Rebuilding a nanobody's grip on a bacterial response regulator, one change at a time

The target is a response regulator from the bacterial family Xanthomonadaceae, one of the signalling proteins bacteria use to turn a stimulus into a response. The sequence used here may be a single domain of it.

Target sequence: MGLDGKAVRVLLVEDEPTLMMVLEQAIAQVGYDVSKTAEDLPTALACAEEAAFDVAVLDVNLNGVESYPVADRLVELGVPFLFTTGLGANRLPDRFKGTPFLEKPFRLKEIAAALQSLRQELEVH

The binder is a nanobody, a single antibody domain of 118 residues that reaches its target mainly through three loops, CDR1, CDR2 and CDR3.

Starting design: QVQLQESGGGLVQAGGSLRLSCAASGTIDDIFFMGWYRQAPGKEREFVATILSSGDKIYADSVKGRFTISRDNAKNTVYLQMNSLKPEDTAVYYCAVVESDNLSDLYWGQGTQVTVSS

Computed backbone of the complex, before any changes:
């Protein structure tokens, strides 16, 4: 449940449509609401400007293009987020070296724990 | 190693019915997701229906009310009952499985052809 009894809303950014569907269902099953999805960088940037979500899950690689501009915008907006990546955290730019991440392949329990960490960030502030 | 075997495809007249089956075998501990996707010639593979480990069922809008997904947990088998078939349903239908311990990889079957003639 979210901050006021409503489910915490998630922006999900993932370029592979089948994995997008799996992640939408996994996120829903662990108690969150996927309120926005984006499959490429331009759509993700547009979604970030709408601010219709509370936290975000960002794939690092979107069709060969990095999602870092979206992450930069989320930092400016104060929106908690995590990365999903196949490359490991040591490949992230220095400015993101403290950002939570899930390395592929990951488990349902791991995404649940990562989202709980982001939810706690919202509740503190 | 999960192996998937689809069956039940074929040729059917518009308005007819088919029932697809997908049996999962191999080393399967916790299945999160079993479902069906389809791919028509020249198009992207698209979602059809899934049944989650919770028992919840999810359908693409284009098949709601016509297709029913079900699962036999004892046999690790998922079924897709397809009624009121339309020529637009013509495609190769693929079974997909996701394990709870590996959400980023889907296991796919080889597919079964469904052809709906007008």
């Amino acid at each position: 449940m979210g901050l006021d009894g409503k489910a915490v809303r998630v922006l999900l950014v993932e370029d592979e449509p089948t994995l997008m569907m799996v992640l939408e269902q996994a996120i829903a099953q662990v108690g969150y609401d996927v309120s926005k999805t984006a499959e490429d960088l331009p759509t993700a940037l547009a979604c970030a400007e709408e601010a219709a979500f509370d936290v975000a899950v960002l794939d690092v690689n979107l069709n060969g293009v990095e999602s870092y501009p979206v992450a930069d915008r989320l930092v400016e907006l104060g929106v908690p987020f995590l990365f999903t990546t196949g490359l490991g955290a040591n490949r992230l730019p220095d400015r993101f070296k403290g950002t939570p991440f899930l390395e592929k392949p990951f488990r349902l329990k791991e995404i649940a724990a990562a989202l709980q960490s982001l939810r706690q960030e919202l509740e503190v502030h | 190693q999960v192996q998937l075997q689809e069956s039940g495809g074929g040729l059917v007249q518009a308005g007819g019915s088919l029932r697809l089956s997908c049996a999962a075998s191999g080393t399967i501990d916790d299945i999160f997701f079993m479902g069906w996707y389809r791919q028509a010639p020249g198009k992207e593979r698209e979602f059809v229906a899934t049944i989650l480990s919770s028992g919840d069922k999810i359908y693409a809008d284009s098949v709601k009310g016509r297709f029913t997904i079900s699962r036999d947990n004892a046999k690790n088998t998922v079924y897709l009952q397809m009624n009121s078939l339309k020529p637009e349903d013509t495609a190769v239908y693929y079974c997909a499985v996701v394990e709870s311990d590996n959400l980023s990889d889907l296991y796919w079957g080889q597919g079964t052809q469904v052809t709906v003639s007008s």

Residues are numbered sequentially along each chain as shown, so the nanobody numbers don't follow an antibody scheme. Every structure and every effect on binding described here comes from a prediction model, not from a laboratory measurement.

In the modelled complex, the nanobody sits on a helical face of the target that includes T18, L19, M21, V22, Q25, A26 and Q29, and on a neighbouring stretch from K104 to L108. In CDR1, F32 lies against V22, Q25, A26, Q29 and L108 of the target, while F33 touches M21 and V22. In CDR2, L52 and I58 both rest on the target's Q25. CDR3 runs along the 104–108 stretch: S100 and L103 form backbone-to-backbone hydrogen bonds with the target's L108 and F106, V98 and L103 add greasy contacts, and N102 meets P105. Two framework residues, Y37 and F47, touch T18 and M21. Each variant below alters the working design, meaning the best one so far.

The first variant is S104→I, in CDR3. The serine is a small polar residue lying against the target's L19 and K104. Swapping it for isoleucine is predicted to be harmless but no more than that, so the working design keeps S104. I104 does spread further, reaching P105 and F106 as well, and S53 picks up a hydrogen bond to Q29. However, I58 loses its contact with Q25, and the gains and the loss may roughly cancel.

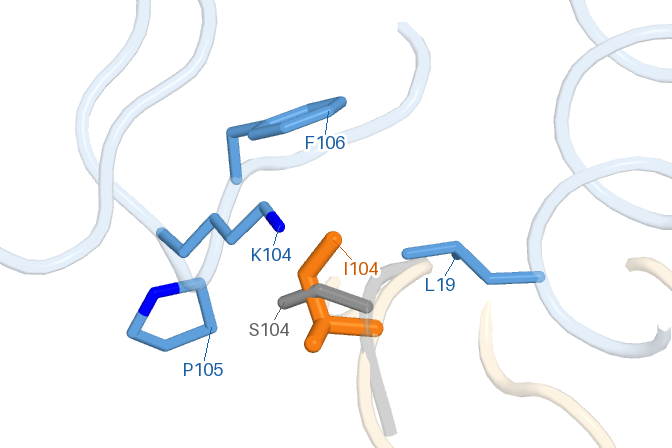
Close-up of S104→I, with the old side chain in gray, the new one in orange and the target's L19, K104, P105 and F106 in blue. Throughout, dashed lines are the polar contacts of just the one model drawn; the text goes by what most predictions agree on, which may be fewer bonds.

Next comes S100→F, also in CDR3. S100 holds the target's L108 through its backbone, and its own side chain is tiny. With phenylalanine here, predicted affinity is far lower, and the change is dropped. The model no longer settles on a reliable placement for the nanobody, so there are no new contacts to interpret. A likely reason is bulk: a large ring has to fit where there was almost no side chain.

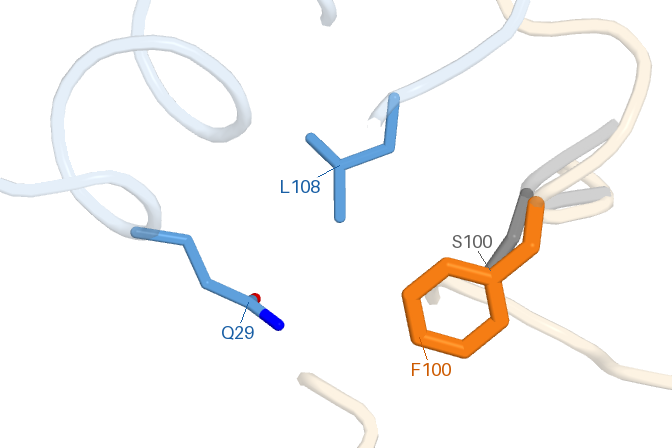
Close-up of S100→F, with the target's Q29 and L108.

The next variant joins two changes, F32→R/D101→E. F32 is the CDR1 ring lying across V22, Q25, A26, Q29 and L108, while D101 in CDR3 only grazes the target's F106 and R107. Together they are predicted to be very harmful, and the working design stays as it was. Again the model finds no dependable pose. Putting a charged arginine where a greasy ring met V22, A26 and L108 is a plausible cause, but the pair was tried together, so the blame can't be assigned.

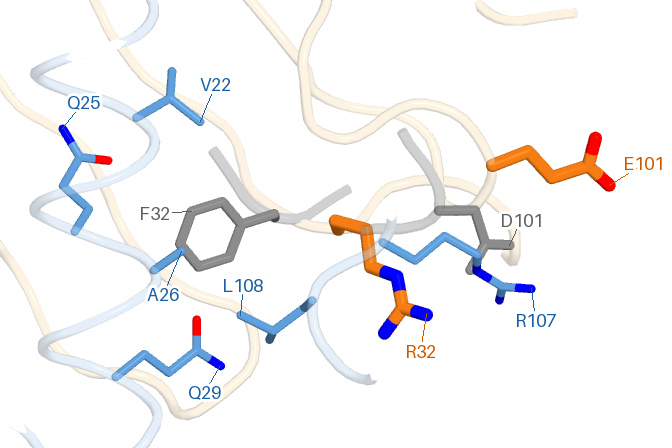
Close-up of F32→R/D101→E, with the target's V22, Q25, A26, Q29, R107 and L108.

S53→N moves to CDR2. In the working design S53 sits at the edge of the interface, with only slight contact to the target's Q29. The predicted effect of asparagine is positive, and N53 is carried forward. The new residue forms a hydrogen bond with Q29, and L103 also gains a contact with I111. Asparagine is larger than serine and carries a polar amide, which probably lets it engage the polar Q29 more fully.

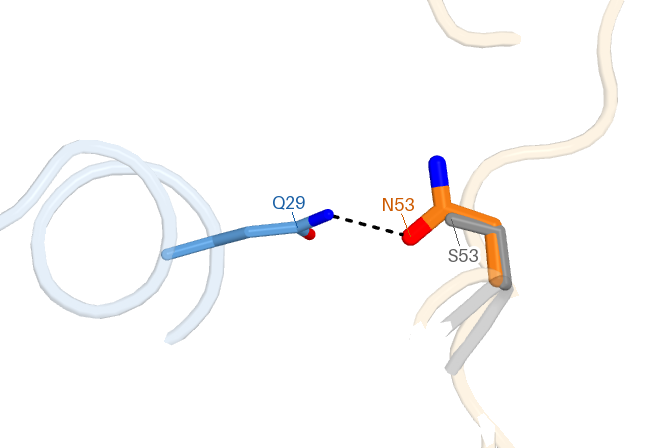
Close-up of S53→N, with the target's Q29.

V98→S tests the start of CDR3, where the valine makes a greasy contact with the target's V22. The modelled interface deteriorates, and V98 stays. S98 has no lasting contact with the target. The disturbance extends further too: N53 loses its hydrogen bond to Q29, and L103 loses F106 and I111. Serine is smaller and more polar than valine, so it is probably a poor partner for V22.

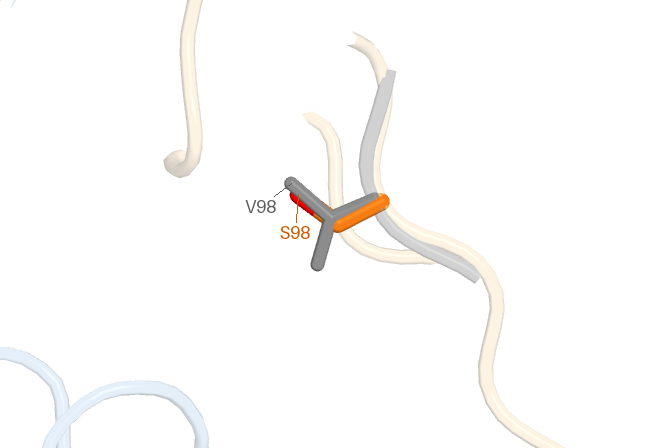
Close-up of V98→S, with the old binder laid onto the new pose and no target residue close enough to be drawn.

I58→Y is at the far end of CDR2, where the isoleucine rests on the target's Q25. This variant ranks higher than the working design, and Y58 joins N53 in it. The tyrosine still lies against Q25. Around it, F33 now reaches Q25, T50 hydrogen-bonds to Q25 and L52 extends to Q29, while F33 gives up M21 and L103 gives up V22 and I111. Tyrosine offers a broad ring plus a polar hydroxyl, which may suit a glutamine better than a purely greasy side chain does.

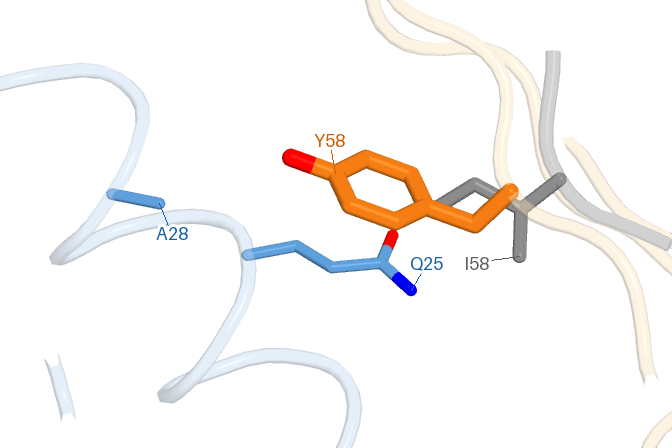
Close-up of I58→Y, with the target's Q25 and A28.

N53→Q revisits the asparagine carried forward earlier, which hydrogen-bonds to the target's Q29. Glutamine has the same amide on a side chain one carbon longer. Predicted affinity drops sharply, and N53 is kept. Q53 only brushes Q29 and L108, and the hydrogen bond is gone. Since the chemical group is unchanged, the extra length is the likely problem.

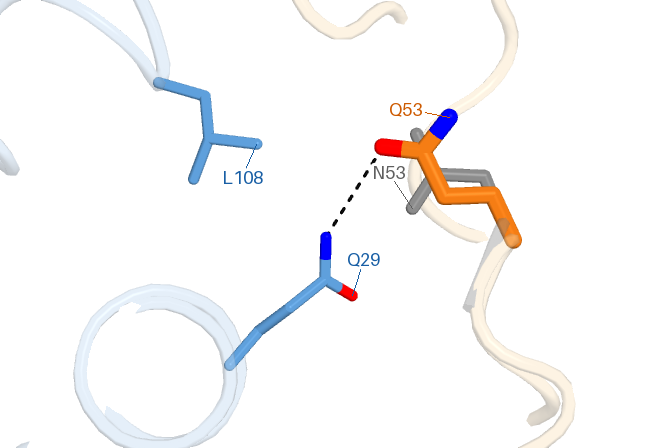
Close-up of N53→Q, with the target's Q29 and L108.

L52→H/S54→Y changes two CDR2 residues at once. L52 packs against the target's Q25 and Q29, and S54 both packs against Q29 and hydrogen-bonds to it. The pair ranks lower, and neither change is kept. H52 does form hydrogen bonds to both glutamines, but Y54 hardly meets Q29, and F33 loses Q25. New hydrogen bonds evidently don't make up for the rest in the model. One possible reason is that tyrosine is too bulky for the serine's place, though this variant can't separate the two changes.

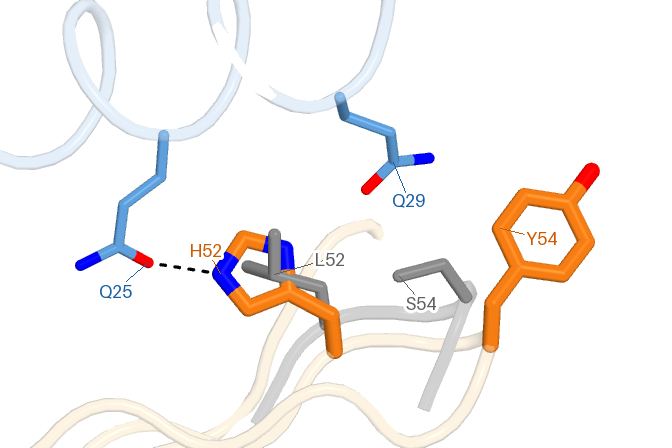
Close-up of L52→H/S54→Y, with the target's Q25 and Q29.

F32→L/L103→F pairs CDR1 with CDR3. F32 still covers V22, Q25, A26, Q29 and L108. L103 packs on the target's F106, R107 and L108 and holds F106 through its backbone. The variant takes the ring away from one position and adds one at the other. It is predicted to be very harmful, and both original residues stay. No trustworthy pose emerges. Leucine can't replace the flat aromatic surface of F32, and phenylalanine may be too large at 103, but this result doesn't say which matters.

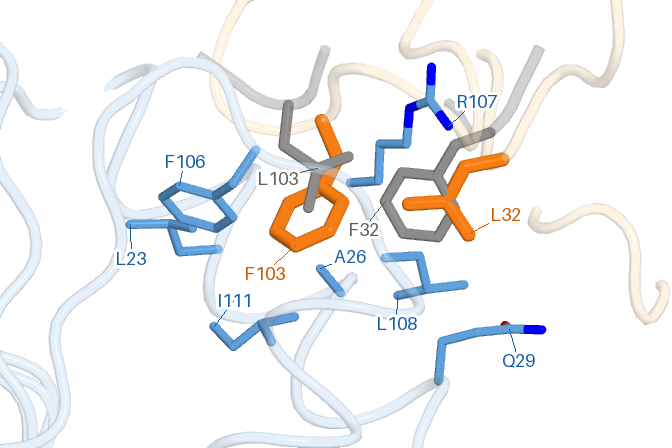
Close-up of F32→L/L103→F, with the target's L23, A26, Q29, F106, R107, L108 and I111.

L52→S tests position 52 by itself, again removing the leucine that packs on the target's Q25 and Q29. The modelled interface deteriorates badly, so L52 remains. S52 barely reaches Q29, and the neighbouring S54 loses both its hydrogen bond and its packing there. F33, Y37 and L103 pick up some contacts with M21 and V22, apparently without compensating. Serine is probably just too small to fill the leucine's space.

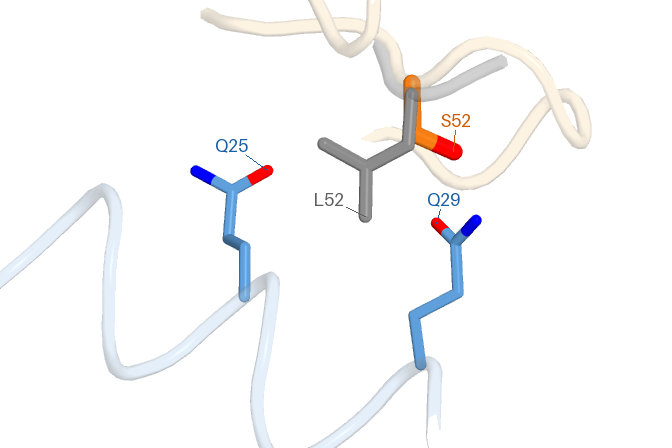
Close-up of L52→S, with the target's Q25 and Q29.

F33→L/S104→V is another double. F33, in CDR1, touches the target's V22 and Q25, and S104, in CDR3, lies against K104 and P105. The predicted effect is positive, and L33 and V104 both enter the working design. V104 now contacts L19, K104, P105 and F106. L33, by contrast, only skims V22 and Q25, and F32 loses Q25. The wider greasy contact at 104 is a tempting explanation, yet isoleucine there reached the same four residues in the starting design without a gain. The credit therefore belongs to the pair.

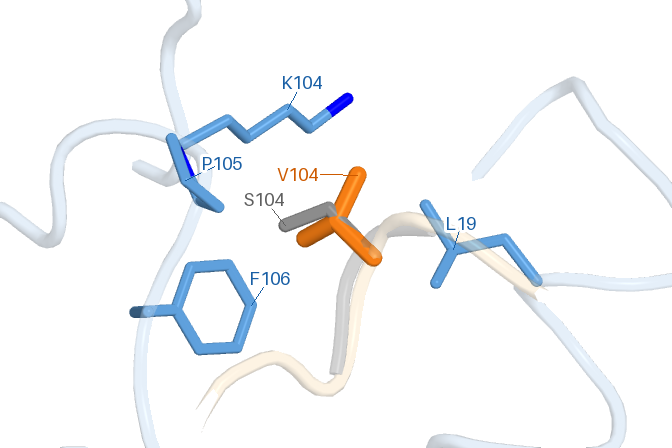
Close-up of the S104→V part of this variant, with the target's L19, K104, P105 and F106.

L52→Y puts a large aromatic residue where the leucine contacts Q25 and Q29 of the target. The variant ranks far lower, and L52 is retained. Y52 keeps Q25 but not Q29. T50 loses its hydrogen bond to Q25, and S54 loses all its listed contacts with Q29. F32 gains V22 and Q25, and D56 gains a hydrogen bond to Q25, but the balance is still poor. The ring is probably too bulky for this spot and disturbs its CDR2 neighbours.

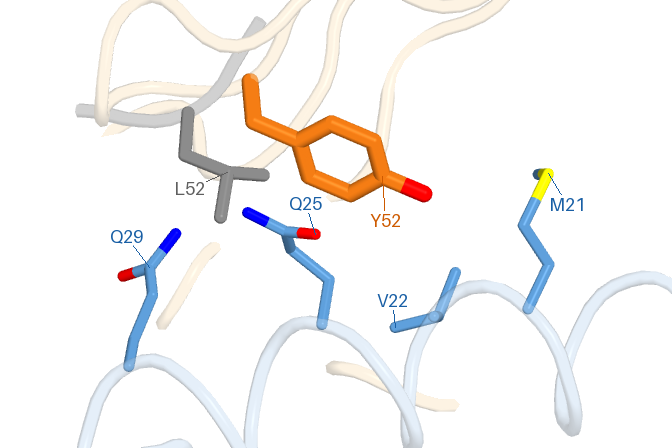
Close-up of L52→Y, with the target's M21, V22, Q25 and Q29.

S54→N looks at the neighbouring CDR2 serine, which packs on the target's Q29 and hydrogen-bonds to it. The outcome is level with the working design, so S54 stays. N54 keeps both interactions, while L52 loses Q29 and L106 loses V22. Asparagine is also small and polar, which plausibly explains why the swap is tolerated.

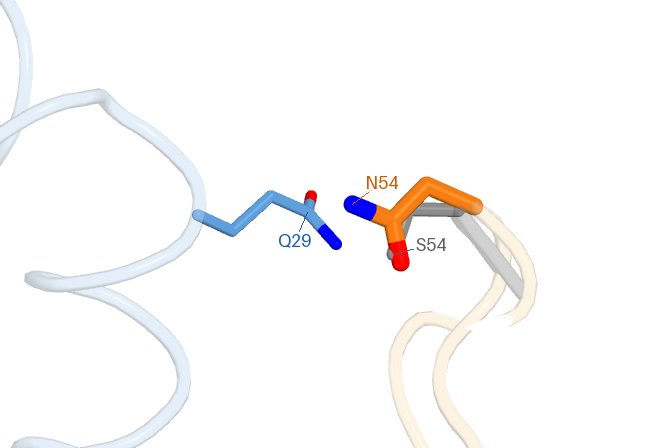
Close-up of S54→N, with the target's Q29.

S100→E returns to the CDR3 residue whose backbone bonds to the target's L108. Glutamate is predicted to be harmless, with no real gain, and S100 is kept. The backbone hydrogen bond survives, and the longer side chain also packs on L108. Because the bond comes from the backbone, it can persist when the side chain changes, provided the new one fits.

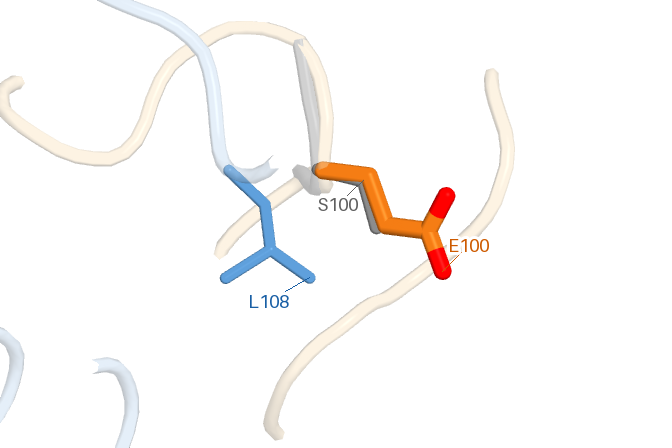
Close-up of S100→E, with the target's L108.

L103→I exchanges one greasy residue for another of equal size but different branching. In the working design, L103 packs on the target's L23, F106, R107 and L108 and bonds to F106 through its backbone. Predicted affinity is essentially unchanged, and the leucine stays. I103 keeps everything except L23, while D101 gains a contact with R107. Similar size and greasiness probably account for the even result.

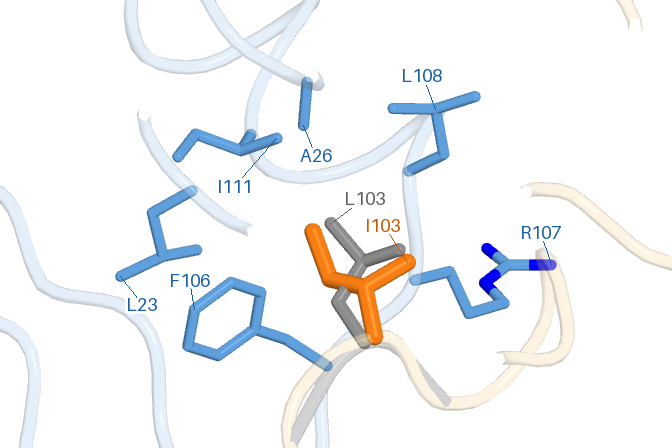
Close-up of L103→I, with the target's L23, A26, F106, R107, L108 and I111.

L106→I makes the same swap near the end of CDR3, where the leucine touches the target's T18 and V22. This variant also ranks about equal, and L106 is kept. I106 holds T18 but releases V22, which L33 now contacts instead. That exchange may be why little changes overall.

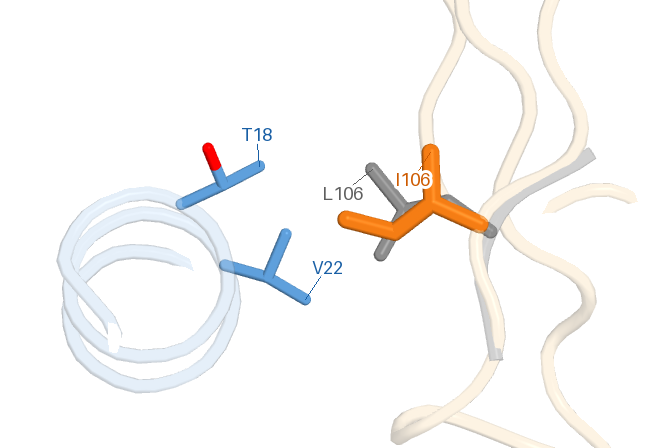
Close-up of L106→I, with the target's T18 and V22.

F32→M changes the central CDR1 residue alone. In the working design its ring lies on the target's A26, Q29 and L108. Methionine is greasy and flexible, but not aromatic. The predicted effect is strongly negative, and F32 stays. The model gives no reliable pose, so the lost contacts can't be traced one by one. As greasiness is largely preserved, the missing ring is the likeliest reason.

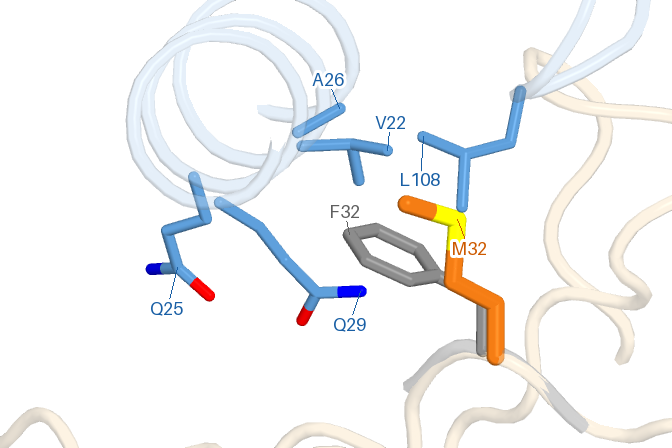
Close-up of F32→M, with the variant laid onto the earlier design's pose and the target's V22, Q25, A26, Q29 and L108.

The best design overall is therefore the one carrying S53→N, I58→Y, F33→L and S104→V. It is predicted to rank far above the starting design, and its modelled interface is a confident one.

Best design: QVQLQESGGGLVQAGGSLRLSCAASGTIDDIFLMGWYRQAPGKEREFVATILNSGDKYYADSVKGRFTISRDNAKNTVYLQMNSLKPEDTAVYYCAVVESDNLVDLYWGQGTQVTVSS

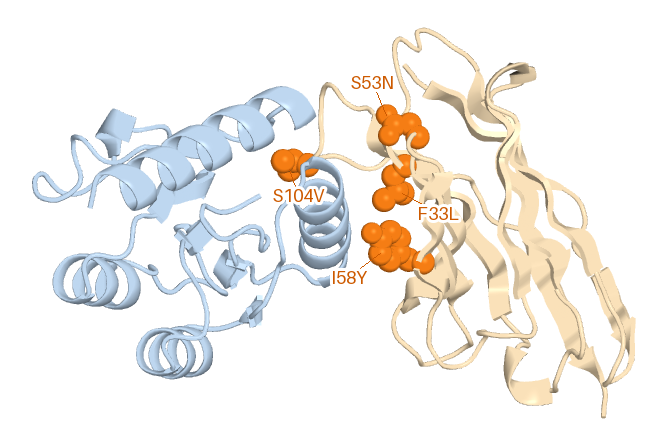
The whole complex, with the target in pale blue, the binder in pale orange and the side chains that differ from the start as orange spheres.

What does this target want from a binder? The predictions favor an aromatic anchor at 32, set against A26, Q29 and L108 of the target. Methionine alone fails there, and the failed arginine and leucine pairs fit the same picture.

CDR2 should address the two glutamines, Q25 and Q29. Position 52 favors leucine: serine seems too small and tyrosine too large, while histidine did poorly in a pair. Position 53 favors asparagine over both the shorter serine and the longer glutamine. Position 54 accepts a small polar residue, serine or asparagine, and tyrosine at 58 is preferred to isoleucine.

In CDR3, the predictions favor a greasy valine at 98 against V22, and leucine or isoleucine at 103 and 106. Position 100 can be serine or glutamate, as its backbone makes the key bond to L108, but a bulky phenylalanine is best avoided. Valine at 104 and leucine at 33 are favored together, and their separate shares remain unknown.

The broader lesson is to match size as well as chemistry. One extra carbon at 53 is predicted to cost a great deal, and at 52 even new hydrogen bonds to the target came with a weaker predicted result.